# Minibinder design against a bacterial ROK family protein

The target was a bacterial ROK family protein.

Target sequence: MRFSGCGATRRRLDGSNISKEFIQTDIDKLFSEATTCACFNVNDADAAGLAEMHFGHGVGQSGVVLLVTVGTGLGTALFTDGNLLPNTELGHIFLENGIKAERYASDAARKIEDLGWKTWGKRFNTYLTAMERLFWPDLIILGGGASKKFDKFQDQLALNTPVKPAVFLNQAGIVGAALFAKSKL

Starting binder sequence: MKFNVVVFPDGTLILVIRTDDDDADDILAFVVRPAKGDSRDDVIDVIRSIVSALNDDDDVDFVVIREEEE

Folding the sequences together gives this model.
Amino acid sequence: MRFSGCGATRRRLDGSNISKEFIQTDIDKLFSEATTCACFNVNDADAAGLAEMHFGHGVGQSGVVLLVTVGTGLGTALFTDGNLLPNTELGHIFLENGIKAERYASDAARKIEDLGWKTWGKRFNTYLTAMERLFWPDLIILGGGASKKFDKFQDQLALNTPVKPAVFLNQAGIVGAALFAKSKL
Amino acid sequence: MKFNVVVFPDGTLILVIRTDDDDADDILAFVVRPAKGDSRDDVIDVIRSIVSALNDDDDVDFVVIREEEE
């Protein structure tokens, strides 16, 4: 039996590279006793987007779909006709005001600056307006903790693009990672 | 670490591993396929062995994907 495809490059869990090598060694040993196994890494935002494209508001949506996860930063997942463009980091762009997008319009930024939802919603509209200009999406889906408060800030969004809060909240990453891995079979 | 098994309608089982680290933004997904003649229970036993080797117990949460959507 041959183990292949497990290229898990783990971030340091406790600050030790020994943890990564230990986990990989245990997996290699177990899979030499198993039938077949493949291992895939997927970005958290990409996983969330895949769940929405398969089971959420992205179902049946042709064209360009942008998922934005609002949390500590701004995560992004970009799709064309249901196909993921992996590993986008569109929260790292700089807005016209010279501020990095995720430092301006993340949920962490809202909490740190003690912003009300409407004030934060104006910031978030600035970000989504930039995304609309760059990508011309047919649908924007909002994930992460702030999406639970969509009703409190949606009236600040002034876009031509439909914006919908994600259907999945707690399991999007898990479901999406499984979908990603299954697609590679 | 958090361990989940996602169960697809066609019976495919995928072990998903997510760290508790707030800075981690990657998720690991392992496809475990049965050998010819292996049952689903045999695949689950392999998964529990992997979890036990990584976490000193064999507890794992199951997430079942159903045919009905929306």
């Amino acid at each position: 039996m041959r183990f292949s495809g497990c290229g898990a490059t783990r971030r340091r869990l406790d600050g030790s590279n020994i943890s990564k090598e230990f986990i990989q060694t245990d997996i290699d040993k177990l899979f030499s006793e198993a039938t077949t196994c493949a291992c895939f890494n997927v970005n958290d935002a990409d996983a969330a987007g895949l769940a929405e494209m398969h089971f959420g508001h992205g179902v049946g949506q042709s064209g360009v779909v942008l998922l934005v996860t609002v949390g500590t930063g701004l995560g992004t997942a970009l799709f064309t006709d249901g196909n993921l463009l992996p590993n986008t980091e569109l929260g790292h762009i700089f807005l016209e005001n010279g501020i990095k997008a995720e430092r301006y319009a993340s949920d962490a930024a809202r909490k740190i600056e003690d912003l009300g939802w409407k004030t934060w919603g104006k910031r978030f509209n600035t970000y989504l307006t930039a995304m609309e200009r760059l990508f011309w999406p047919d649908l924007i889906i909002l994930g992460g903790g702030a999406s639970k408060k969509f009703d409190k800030f949606q009236d600040q969004l002034a876009l031509n693009t439909p914006v919908k809060p994600a259907v999945f909240l707690n399991q999007a990453g898990i479901v999406g990672a499984a979908l990603f891995a299954k697609s590679k079979l | 670490m958090k361990f989940n098994v996602v169960v697809f309608p066609d019976g495919t089982l995928i072990l998903v591993i997510r760290t508790d680290d707030d800075d981690a933004d990657d998720i690991l997904a392992f496809v475990v396929r049965p050998a010819k003649g292996d049952s689903r229970d045999d695949v689950i036993d392999v998964i529990r062995s992997i979890v036990s080797a990584l976490n000193d117990d064999d507890d794992v949460d199951f997430v079942v994907i159903r045919e009905e959507e929306e």

All structures here were computational models of the target–binder complex, and all binding outcomes were predicted from them rather than measured.

## 1. Arg33Asn

The Arg33Asn mutant was superior by the score to the starting design and became the template. In the binder's third strand, Arg33 had hydrogen-bonded to target Thr35 and paired backbones with Thr36. Asparagine gave up the Thr35 bond, kept the pairing and packed against Thr36, suggesting that a compact polar side chain suited this loop.

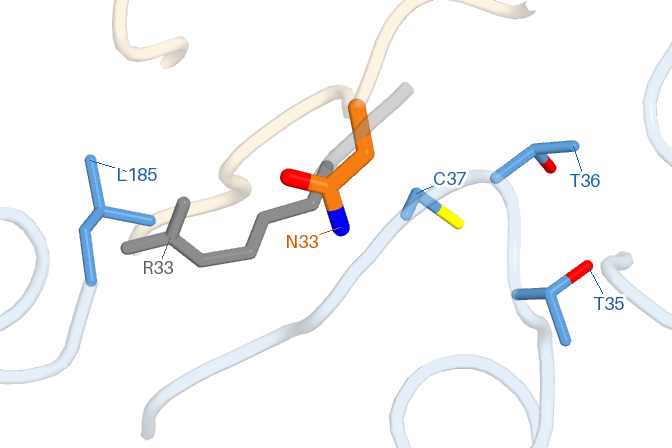
Arg33Asn near target Thr35, Thr36 and Cys37, with the old side chain gray, the new one orange and target residues blue. Dashes in these pictures mark polar contacts in a single prediction; the text goes by what most predictions agree on, which may be fewer bonds.

## 2. Thr19Ser + Glu69Pro

Thr19Ser + Glu69Pro raised predicted affinity, and both mutations were carried forward. Neither original loop residue had held a steady target contact, nor did Ser19. As the binder shifted, Pro69 settled against target His54, Phe55 and Leu179. A nonpolar ring on this largely hydrophobic patch was the likelier source of the gain, although it was not tested alone.

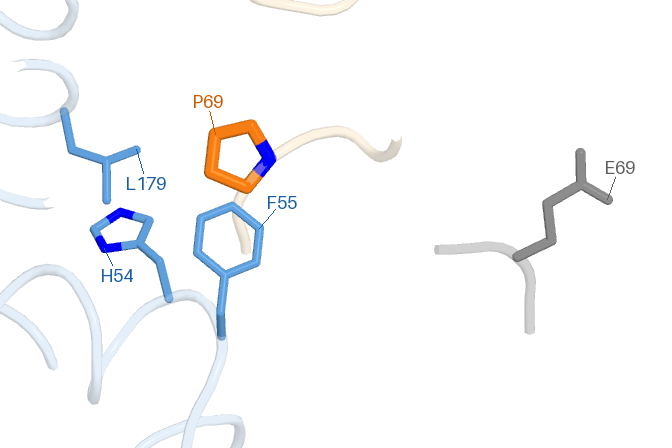
Glu69Pro beside target His54, Phe55 and Leu179, with the old binder laid onto the new pose.

## 3. Asp25Gly

With Asp25Gly, predicted affinity was essentially unchanged, so the template stayed. Glycine preserved this binder loop's backbone hydrogen bond to target Asp44 and removed a negative charge near target Glu89. Any relief from repulsion apparently mattered little by itself.

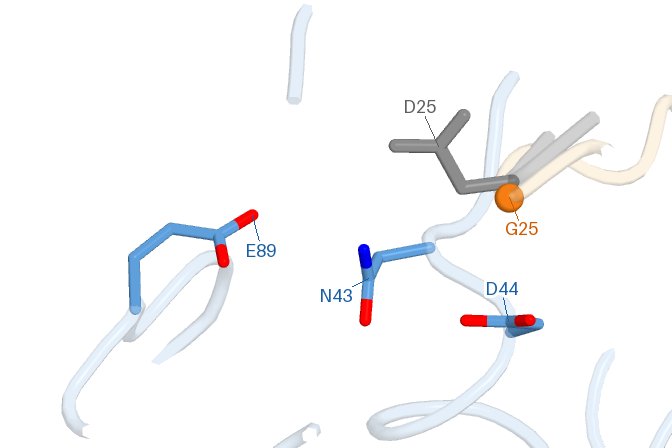
Asp25Gly near target Asn43, Asp44 and Glu89.

## 4. Asp25Gly + Val31Ile + Leu54Phe + Asp61Glu

Asp25Gly + Val31Ile + Leu54Phe + Asp61Glu proved superior by the score and became the new template. In the third strand, Ile31 kept valine's backbone bond to target Ala38 and its packing on Phe40, Ala181 and Leu185. In the binder's helix, Leu54 had touched target Phe22, whereas Phe54 met target Phe31. Gly25 again shed the nearby like charge, and position 61 made no steady contact.

The pose moved, bringing binder Leu28 onto target Ile27 and binder Ile50 onto target Thr35, while Asn33 lost its backbone pairing. Fuller hydrophobic packing may have explained the gain, but no single mutation could be credited.

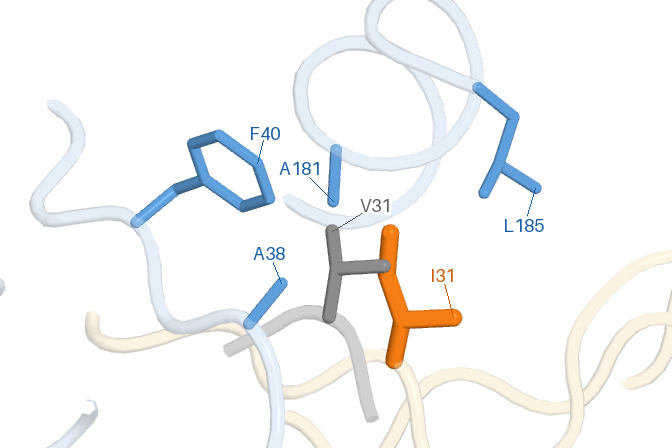
Val31Ile among target Ala38, Phe40, Ala181 and Leu185.

## 5. Asp26Lys + Ile31Met + Val46Leu + Val63Asn

Predicted affinity was far lower for Asp26Lys + Ile31Met + Val46Leu + Val63Asn, and the template was retained. In the template, Asp26 hydrogen-bonded to target Asn41 and Ile31 occupied a hydrophobic site, while helix residue Val46 and fourth-strand Val63 only grazed the target. The mutant could not be placed reliably, so its contacts offered no explanation. Charge reversal at 26, lost β-branching at 31 or a disturbed binder fold could each have contributed.

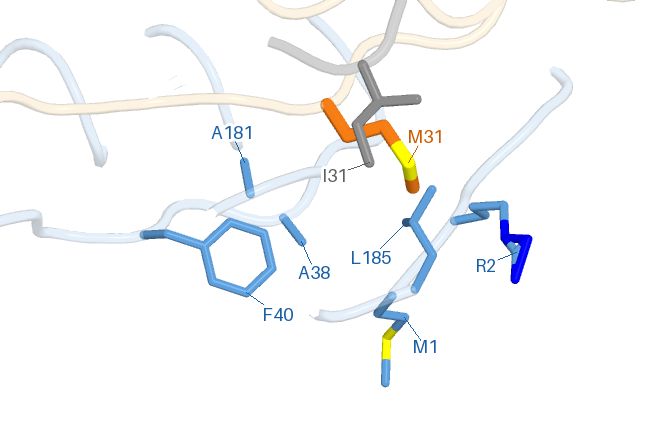
Ile31Met with target Ala38, Phe40, Ala181 and Leu185.

## 6. Phe30Trp

Phe30Trp was inferior by the score and was dropped. In the third strand, Phe30 had rested on target Phe31 and Cys39; tryptophan also reached target Ile27, Asp28 and Cys37. However, the binder shifted, and its Leu28, Ile50 and Phe54 lost their template partners. The larger ring seemed to gain contacts at its neighbors' expense.

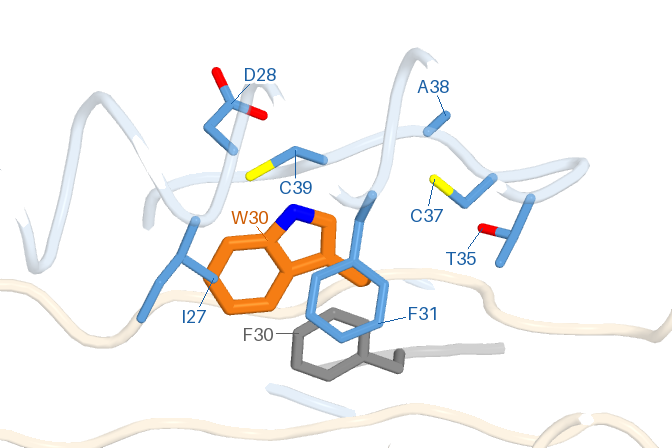
Phe30Trp near target Ile27, Asp28, Phe31, Cys37 and Cys39.

## 7. Ser39Thr + Val63Ile

Ser39Thr + Val63Ile lowered predicted affinity and was not kept. Binder loop position 39 had no steady contact in either form. Ile63 packed on target Gln171 and Ile174, which valine had only brushed, but the pose changed and binder Leu28, Ile50 and Phe54 again left their partners. Those losses may have outweighed the new packing.

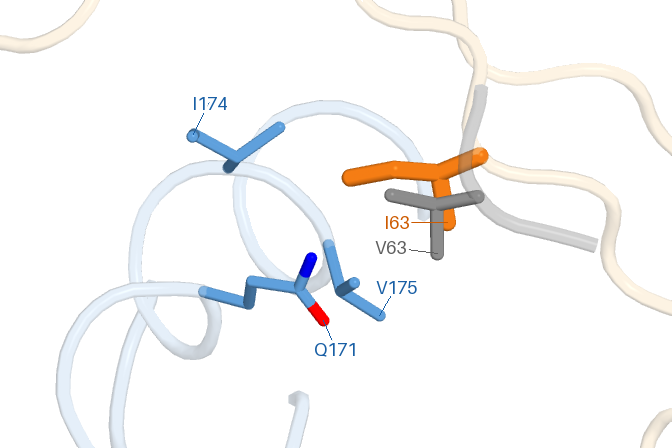
Val63Ile beside target Gln171, Ile174 and Val175.

## 8. Ile31Phe

The Ile31Phe mutant had lower predicted affinity than the template, which remained in place. The binder's backbone bond to target Ala38 survived, as did packing on Leu185, but contact with Phe40 and Ala181 disappeared. The site apparently accommodated a branched aliphatic side chain better than a broad aromatic ring.

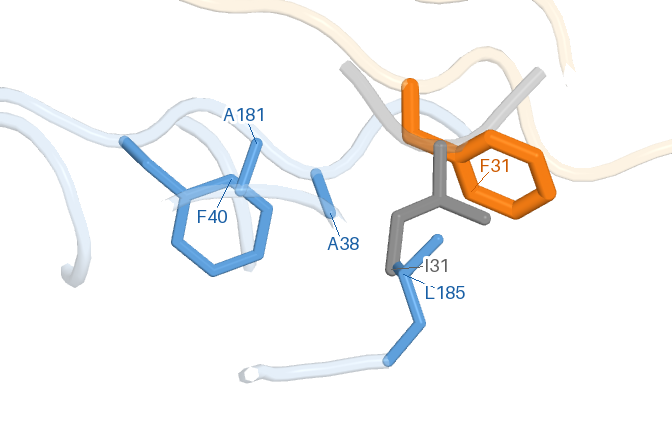
Ile31Phe among target Ala38, Phe40, Ala181 and Leu185.

## 9. Thr12Asp + Leu28Ile + Ser49Arg + Ala53Asn

Thr12Asp + Leu28Ile + Ser49Arg + Ala53Asn scored as inferior and was set aside. In the second strand, Asp12 formed a salt bridge with target Lys182, which threonine had merely skimmed. Position 28, however, traded target Ile27 and Asn41 for Lys20. In the binder's helix, Asn53 lost alanine's backbone bond to target Leu13, and position 49 still made no steady contact. The salt bridge apparently failed to offset these losses, though individual effects were unresolved.

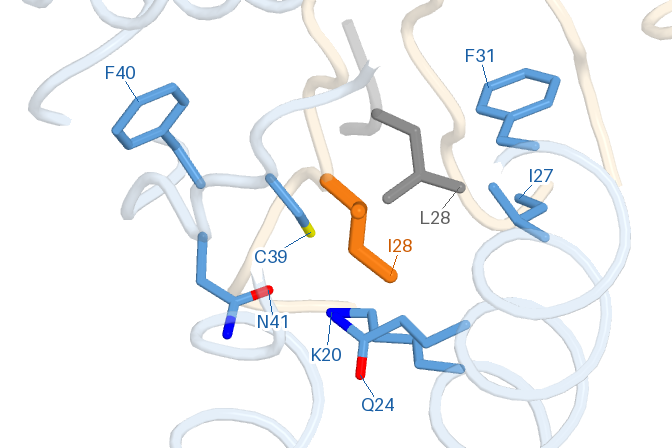
Leu28Ile near target Lys20, Ile27 and Asn41.

## 10. Phe30Trp + Glu70Gln

Phe30Trp + Glu70Gln was inferior by the score, leaving the template unchanged. Trp30 kept target Cys39 but exchanged Phe31 for Ile27, and binder Leu28, Ile50 and Phe54 were displaced from their partners. At the C-terminus, Gln70 lacked the hydrogen bond that Glu70 had made with target His54. Since tryptophan alone had been unfavorable, glutamine's share was uncertain.

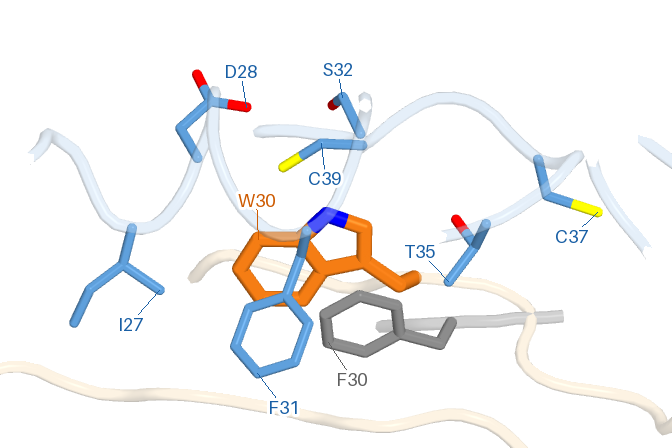
Phe30Trp near target Ile27, Phe31 and Cys39.

## 11. Phe30Trp + Val32Leu

For Phe30Trp + Val32Leu, predicted affinity was much lower, and neither mutation was adopted. Trp30 lay against target Ile27, Cys37 and Cys39 but lost Phe31. Further along the strand, Leu32 only grazed target Cys37, as valine had. The drop exceeded that of tryptophan alone, suggesting an added cost from leucine that its contacts did not explain.

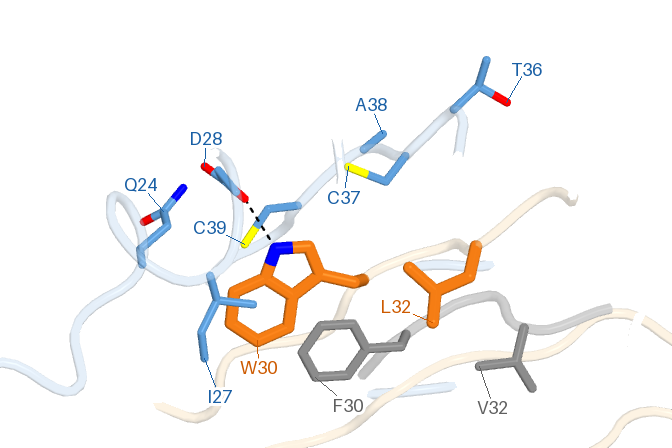
Phe30Trp + Val32Leu near target Ile27, Cys37 and Cys39.

## 12. Ile14Val + Phe30Trp

The Ile14Val + Phe30Trp mutant was inferior by the score and was discarded. In the second strand, Ile14 had spanned target Ala178 and Ala181, but valine reached only Ala178. Trp30 retained just target Cys39. Thinner packing at both positions, along with a shifted pose, plausibly accounted for the decline.

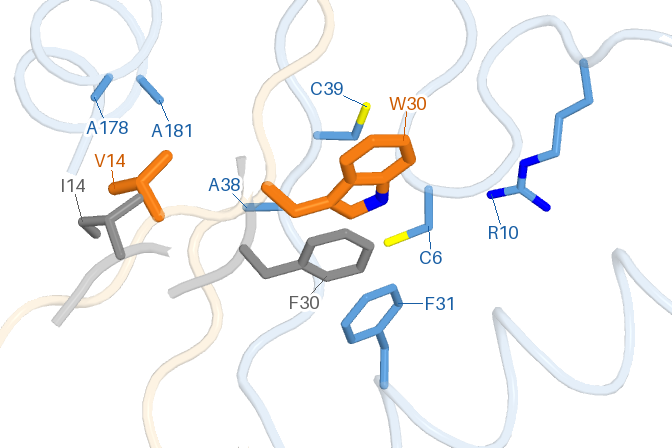
Ile14Val + Phe30Trp with target Phe31, Cys39, Ala178 and Ala181.

## 13. Asp26Gln + Val32Leu

Asp26Gln + Val32Leu gave lower predicted affinity, so the template stood. Gln26 preserved aspartate's hydrogen bond and packing with target Asn41, while Leu32 brushed target Phe31 and Thr36 instead of Cys37. Binder Leu28 and Ile50 slipped off target Ile27 and Thr35, respectively. The local contacts did not show which mutation was responsible.

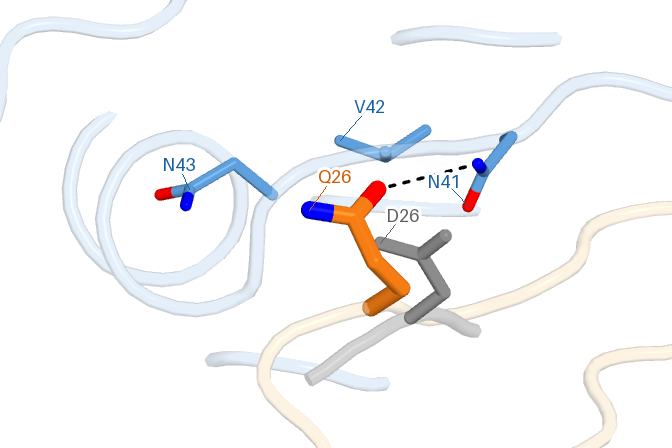
Asp26Gln beside target Asn41, Val42 and Asn43, with the old binder laid onto the new pose.

## 14. Val63Ile

Val63Ile alone was inferior by the score and was not retained. Isoleucine again packed more closely than valine on target Gln171 and Ile174, and the pose shifted. Thus the mutation was unfavorable even without Ser39Thr, although the contacts did not reveal why.

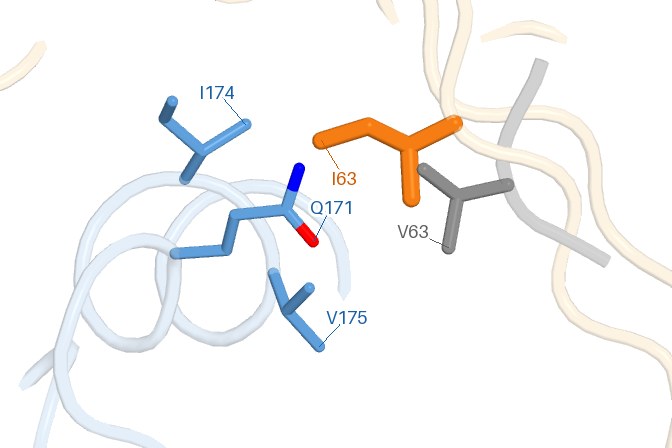
Val63Ile beside target Gln171, Ile174 and Val175.

## 15. Ile14Val

By itself, Ile14Val lowered predicted affinity, and the template was kept. Valine held target Ala178 but lost Ala181, and in the altered pose binder Leu28, Ile50 and Phe54 lost their template contacts. Isoleucine's extra carbon probably helped fill the space over these small helix residues.

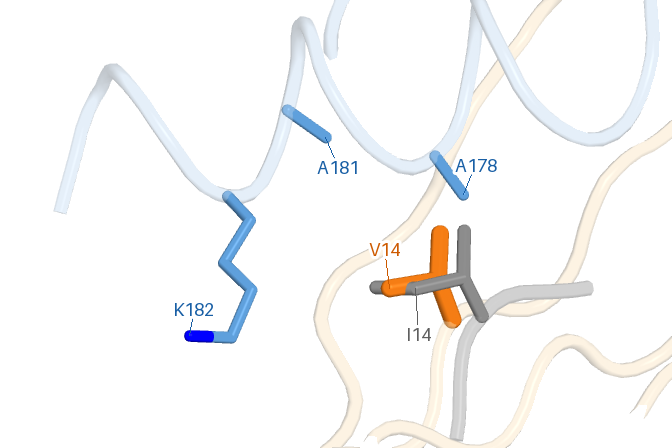
Ile14Val near target Ala178, Ala181 and Lys182.

## The resulting design

Mutant 4 was the best overall, with a confidently modelled interface and far higher predicted affinity than the starting design. It carried Thr19Ser + Asp25Gly + Val31Ile + Arg33Asn + Leu54Phe + Asp61Glu + Glu69Pro.

Final binder sequence: MKFNVVVFPDGTLILVIRSDDDDAGDILAFIVNPAKGDSRDDVIDVIRSIVSAFNDDDDVEFVVIREEPE

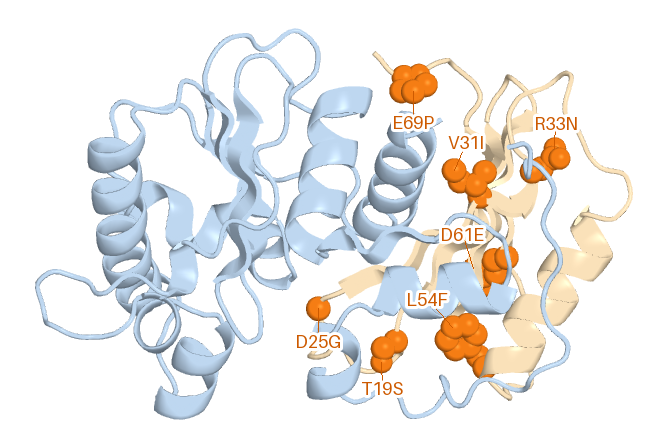
The final complex, with the target pale blue, the binder pale orange and side chains that differ from the start as orange spheres.

## What the predictions favored

The predictions favored a binder strand laid along the target's sheet edge, with binder residues 25, 27, 29 and 31 pairing backbones with target Asp44, Val42, Phe40 and Ala38. Binder Val6, Phe8, Ile14, Val16, Ile27, Ala29 and Ile31 covered the target helix from Gly173 to Lys182 with nonpolar side chains. Position 31 suited a β-branched aliphatic residue, and position 14 preferred isoleucine.

Binder Phe30 and Phe54 both met target Phe31, supported by Leu28 on target Ile27 and Ile50 on Thr35. Pro69 covered target His54, Phe55 and Leu179. Among polar residues, a compact asparagine was preferred to arginine at 33, while binder Asp10, Asp26 and Glu70 engaged target Lys182, Asn41 and His54, respectively.

The models argued against tryptophan at binder position 30, phenylalanine at 31, valine at 14 and isoleucine at 63, and less directly against leucine at 32. They favored preserving the fit of the whole interface over adding contacts at a single position.